The target is PriC from Pasteurellaceae, a primosome assembly protein that helps bacteria restart stalled DNA replication. Its binding site is mostly helical, with a few loops, and mixes nonpolar side chains with charged ones.

The target sequence: MTNFTQSILEKCTIFAPYLTHKVQISSVLFQLSEGQVADFLQEIEKTCQLVTEQSQPLYTAFYAKRLVEQFDLLNKVVKNLQNAKNTKMPNFKSNYRFAKNLAYLPACKKREEYHKALRALNEKISWLIEQAQQSQTAELKNYFEAQIAETEYRKQKCLIAIEELSGKEN

The starting design, a three-helix minibinder of 74 residues: MSDIRSISDEAKEMFETFLASIAGKDKEKAIEFKVELEYYAFKEDFSDDDDDRRDSFYIDVMIEILKQILRRRR

Every structure and binding outcome here is computed rather than measured.

Trial 1 makes the edit Q68→F in helix 3. My guess, from the predictions, is that it greatly strengthens binding over the starting design. Glutamine only grazes the target's F4 and T52, whereas phenylalanine rests against both and V51, probably burying more nonpolar surface. The pose also shifts, rearranging salt bridges elsewhere. This design becomes the current lead.

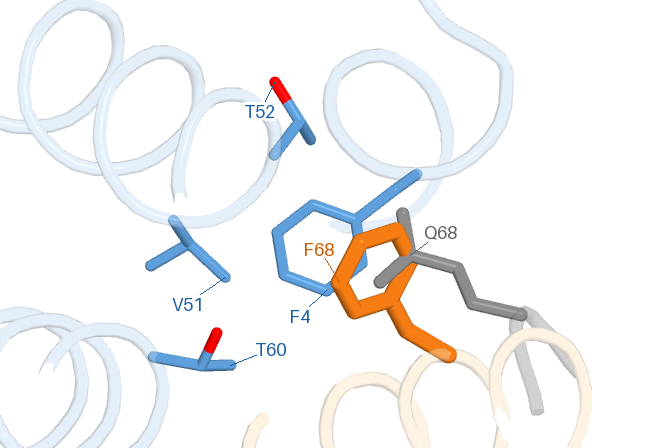
Q68→F, with the old side chain in gray, the new one in orange, and target residues F4, V51, T52 and T60 in blue. Each close-up shows one of several predicted models, with close polar atoms joined by dashes; the text goes by what most predictions agree on, which may be fewer bonds.

Trial 2 tries E38→R in helix 2. After this edit, predicted affinity is much lower than the current lead's. Glutamate forms a salt bridge with the target's K157, while arginine pairs with E164 instead. Putting a positive charge near that lysine likely costs more than the new pairing returns, and the edit is dropped.

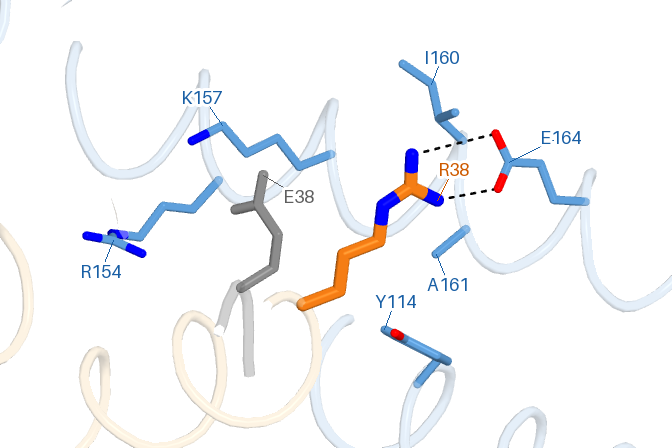
E38→R with target residues including K157 and E164.

Trial 3 combines S56→A and V61→L in helix 3. In predicted binding, the pair makes the binder inferior to the current lead. Alanine gives up serine's hydrogen bond to the target's R154, and leucine keeps the target's I8 and F71 but loses K11. Either edit could be responsible, and neither is kept.

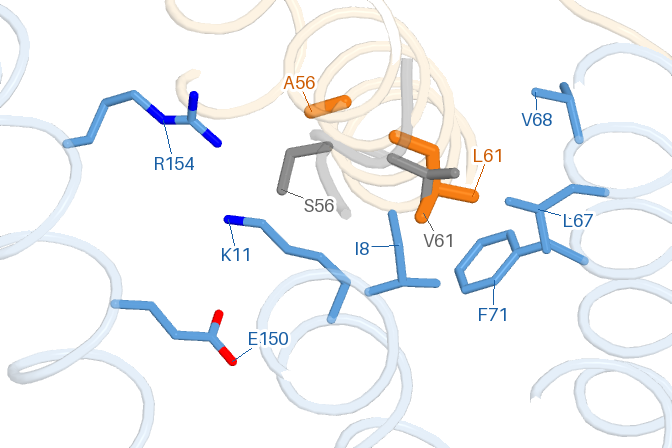
S56→A and V61→L with target residues including I8, K11, F71 and R154.

Trial 4 brings I65→Y to helix 3. For this variant, predicted affinity falls far below the current lead's. Isoleucine nestles among the target's F4, A64 and L67. The tyrosine variant cannot be placed reliably on the target, so crowding of this nonpolar patch is only a possible explanation. Isoleucine stays.

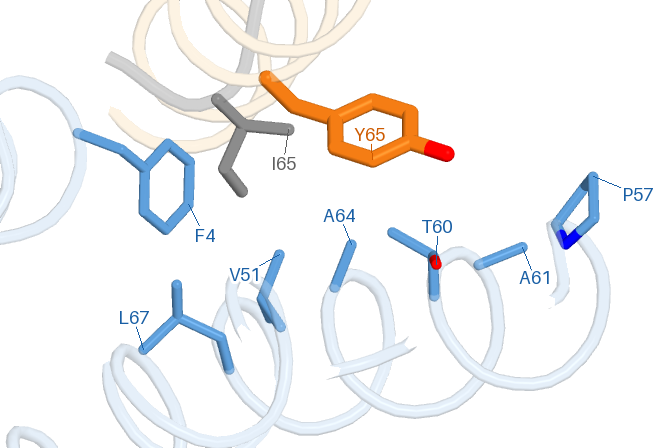
I65→Y with target residues including F4, A64 and L67.

Trial 5 puts K12→Y in helix 1. When the binder takes on this edit, the predicted result is improved binding. Lysine hardly reaches the target's E69, while tyrosine hydrogen-bonds to it and lies against both V68 and E69. A ring with a polar tip seems to suit this mixed surface. The edit joins the current lead.

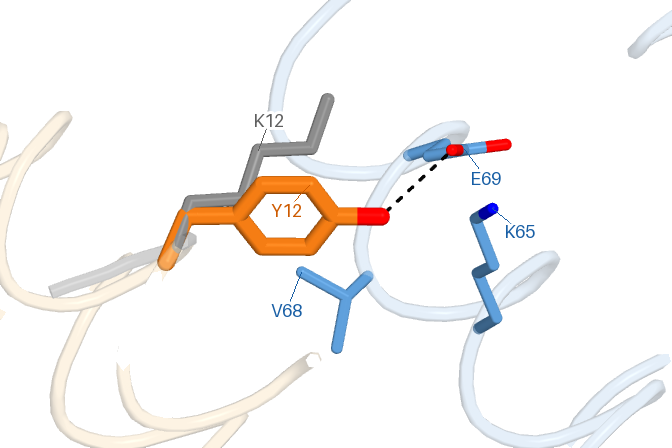
K12→Y with target residues K65, V68 and E69.

Trial 6 tries V61→L alone. Going by the predictions, it weakens binding. Leucine trades valine's contact with the target's K11 for one with V68, and the binder's nearby E64 and I65 lose some packing. The longer side chain may disturb a close fit, which could also help explain trial 3. Valine stays.

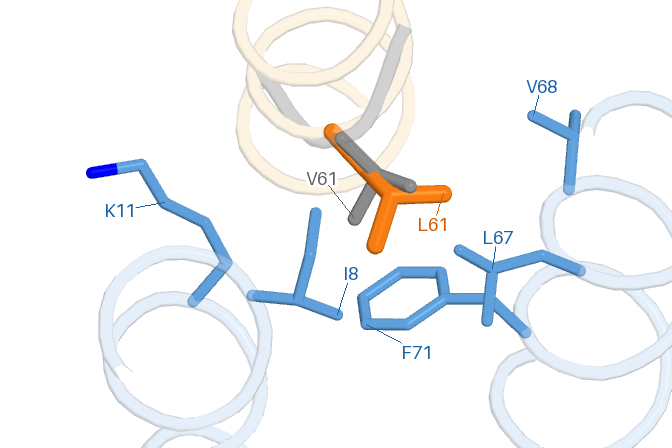
V61→L with target residues including I8, K11, V68 and F71.

Trial 7 makes F42→L in helix 2, after which modelled affinity is lower. Phenylalanine sits against the target's F98, A117 and L121. Leucine keeps L121 but otherwise meets Y114, R154 and C158. The broad ring probably fills this nonpolar spot better, and it is retained.

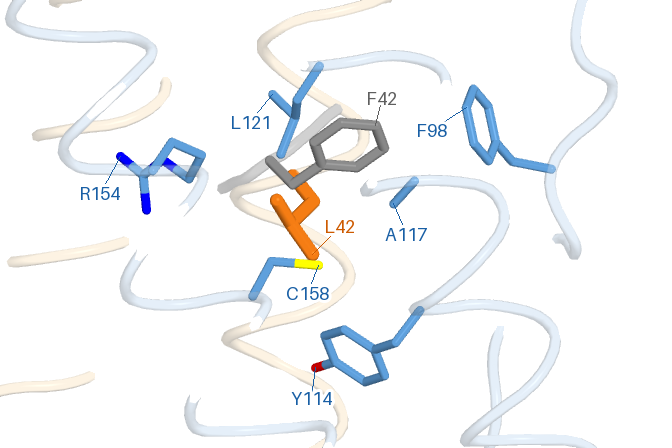
F42→L with target residues including F98, Y114, A117 and L121.

Trial 8 pairs R54→K with E64→D in helix 3. Together they make the binder's expected binding poorer than the current lead's. Arginine hydrogen-bonds to the target's Q82 and the backbone of I14, while lysine finds no lasting partner. Aspartate gains a hydrogen bond to the target's S7 and a salt bridge with K11. That makes the lost arginine a suspect, but the edits are not tested separately. Both are dropped.

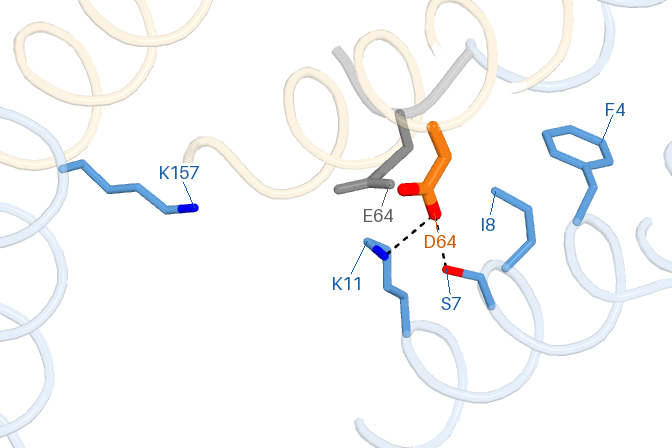
E64→D with target residues including S7, I8 and K11.

Trial 9 combines F15→W in helix 1 with D55→E in helix 3. Computed affinity falls steeply relative to the current lead. Tryptophan adds contact with the target's K65, but the binder's Y12 loses its hold on the target. Glutamate forfeits aspartate's hydrogen bond to the target's N75 and salt bridge with K79. Either enlargement could be at fault, and neither is kept.

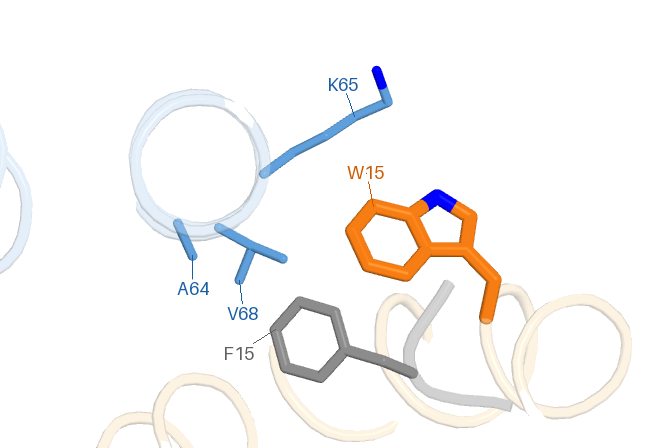
F15→W with target residues A64, K65 and V68.

Trial 10 makes E10→D in helix 1 and E32→Y in helix 2. Taking on both brings a predicted loss of binding. Position 10 gives up faint contact with the target's K100 and N101, while position 32, previously without a steady partner, just brushes K110. These marginal changes don't explain the result. The current lead stands.

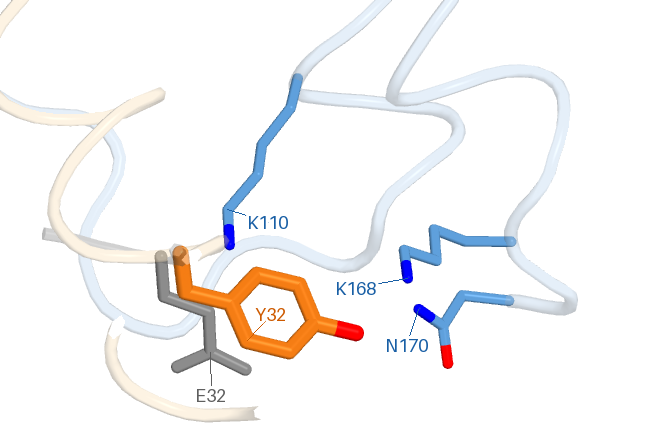
E32→Y with target residues K110, K168 and N170.

Trial 11 tries V35→K in helix 2. My reading of the prediction is that binding is about unchanged. Valine lies against the target's Y114 and L165, whereas lysine forms a salt bridge with E164, which the binder's K34 gives up. Gains and losses may roughly cancel, and the edit is not carried forward.

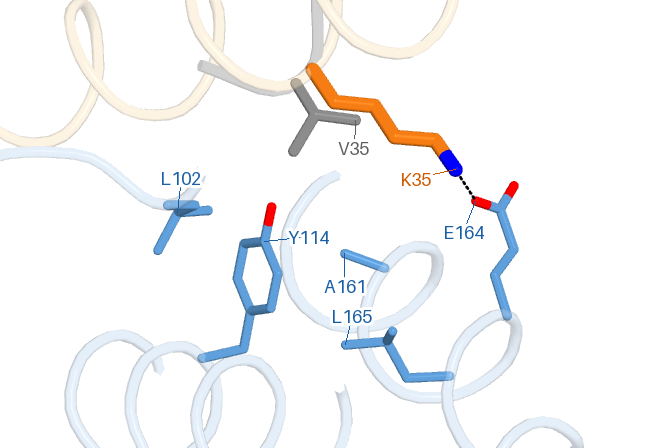
V35→K with target residues including Y114, E164 and L165.

Trial 12 pairs S56→A in helix 3 with R72→L in the loop beyond it. After these edits, predicted affinity is higher. Position 56 only skims the target before and after. Leucine loses arginine's hydrogen bond to the backbone of the target's Q54 and makes no stable contact. The contacts don't account for the gain, and neither edit can be credited alone. Both enter the current lead.

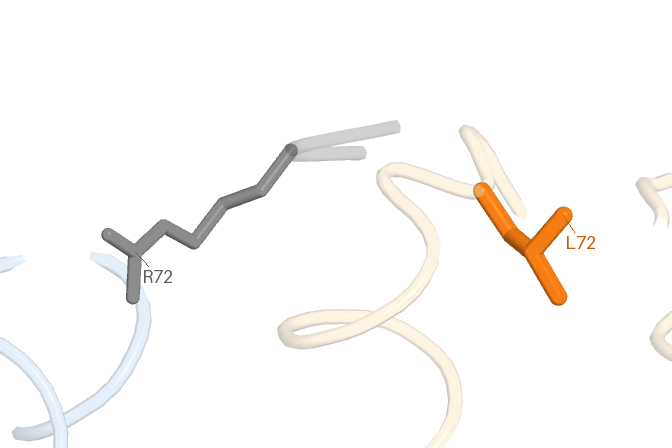
R72→L, with the old binder laid onto the new pose and no target residue close enough to draw.

Trial 13 applies E38→R to the updated design. In modelled binding, it makes the binder far inferior to the current lead. Again a salt bridge to the target's K157 is exchanged for one to E164, supporting the idea that this position needs its negative charge. Glutamate stays.

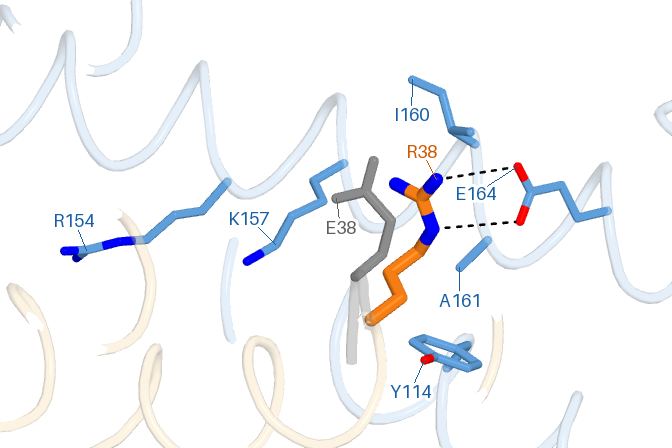
E38→R with target residues including R154, K157 and E164.

Trial 14 makes A41→G in helix 2. For this variant, expected affinity drops sharply. Alanine scarcely meets the target's R154, and glycine gains a backbone hydrogen bond to it, but the binder's E36 and E38 lose their salt bridges. Glycine's flexibility may loosen the helix that positions them. The edit is dropped.

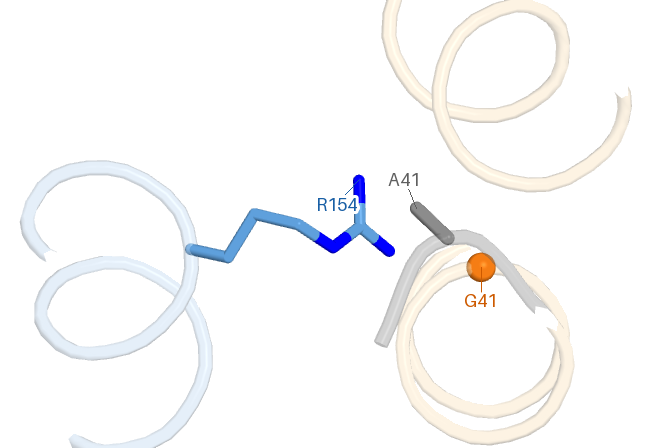
A41→G with target residue R154.

Trial 15 puts I63→L in helix 3. The predicted result is a large loss of binding. Isoleucine has no steady target partner, and leucine only grazes the target's K157. Some helix 2 contacts change, so the effect may run through the binder's internal packing, but the direct contacts don't explain it. Isoleucine stays.

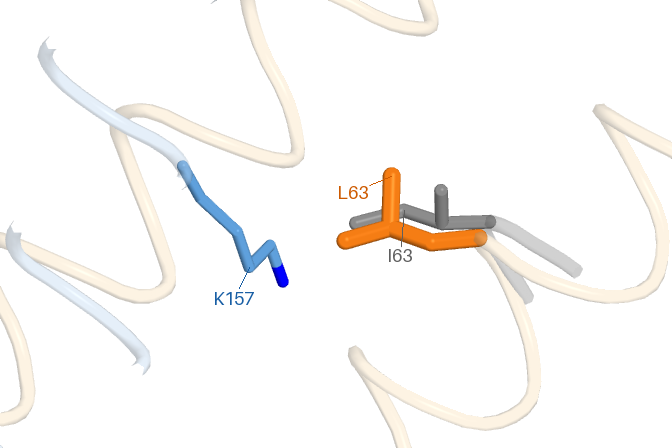
I63→L with target residue K157.

Trial 16 tries K43→R in helix 2. Judging by the prediction, it greatly weakens binding. Lysine lies against the target's F98 and hydrogen-bonds to the backbone of A99 and K100, while arginine holds only K100. With charge unchanged, the fit to this loop seems to be what matters. Lysine is retained.

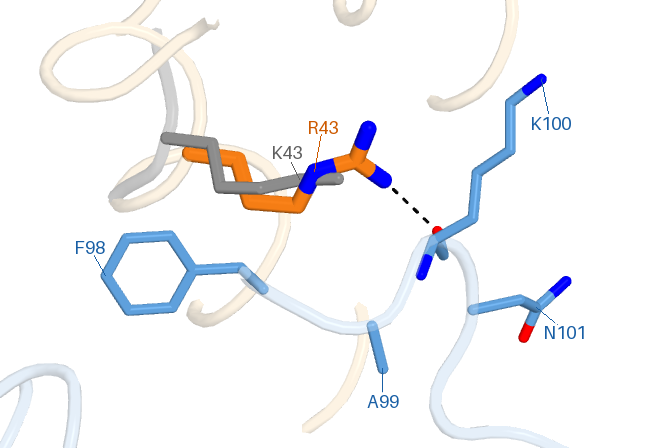
K43→R with target residues F98, A99, K100 and N101.

Trial 17 makes F15→L in helix 1. Afterward, computed affinity is much lower. Phenylalanine presses against the target's V68, which leucine hardly reaches, and the binder's E16 and E36 lose salt bridges. Leucine is probably too small here, and it is dropped.

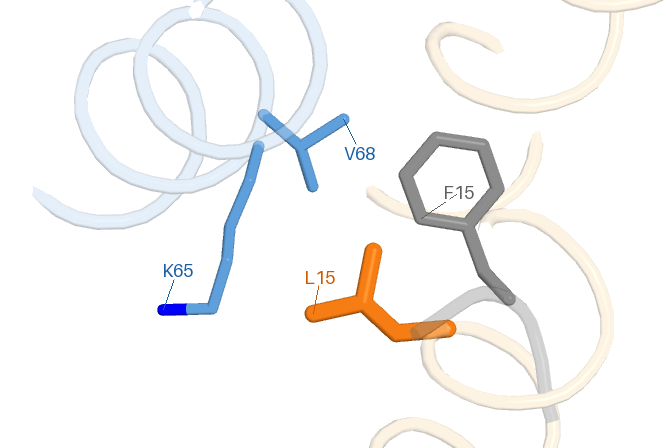
F15→L with target residues K65 and V68.

The best design overall comes from trial 12. It carries K12→Y, S56→A, Q68→F and R72→L, has a confidently modelled interface, and is predicted to bind far better than the start.

Its sequence: MSDIRSISDEAYEMFETFLASIAGKDKEKAIEFKVELEYYAFKEDFSDDDDDRRDAFYIDVMIEILKFILRLRR

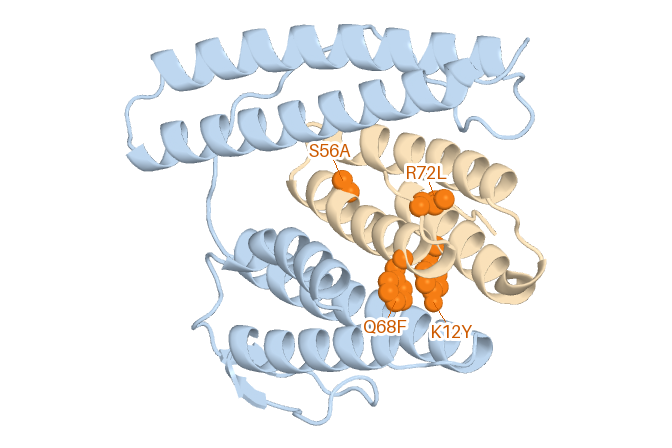
The final complex, with the target in pale blue, the binder in pale orange, and side chains that differ from the start as orange spheres.

Against PriC, the predictions favor aromatic rings at several binder positions: F68 on the target's F4, V51 and T52, F42 on its F98, A117 and L121, and F15 and Y12 on its V68, with the tyrosine also hydrogen-bonding to E69. They prefer the branched, nonpolar V61 and I65 of the binder to the larger replacements tried. The binder's Y39, F46 and F57 also make broad contacts, though no trial tests them.

Among polar positions, the predictions favor an acidic residue at binder position 38 facing the target's K157, and lysine at 43 against the target's loop backbone. The binder's R54 and D55 look worth keeping, as do A56 and L72, but that evidence comes only from paired edits. Position 35 tolerates lysine. The changes to avoid are charge reversal at 38, glycine at 41, and leucine at 15, 42, 61 or 63, even where the swap looks conservative.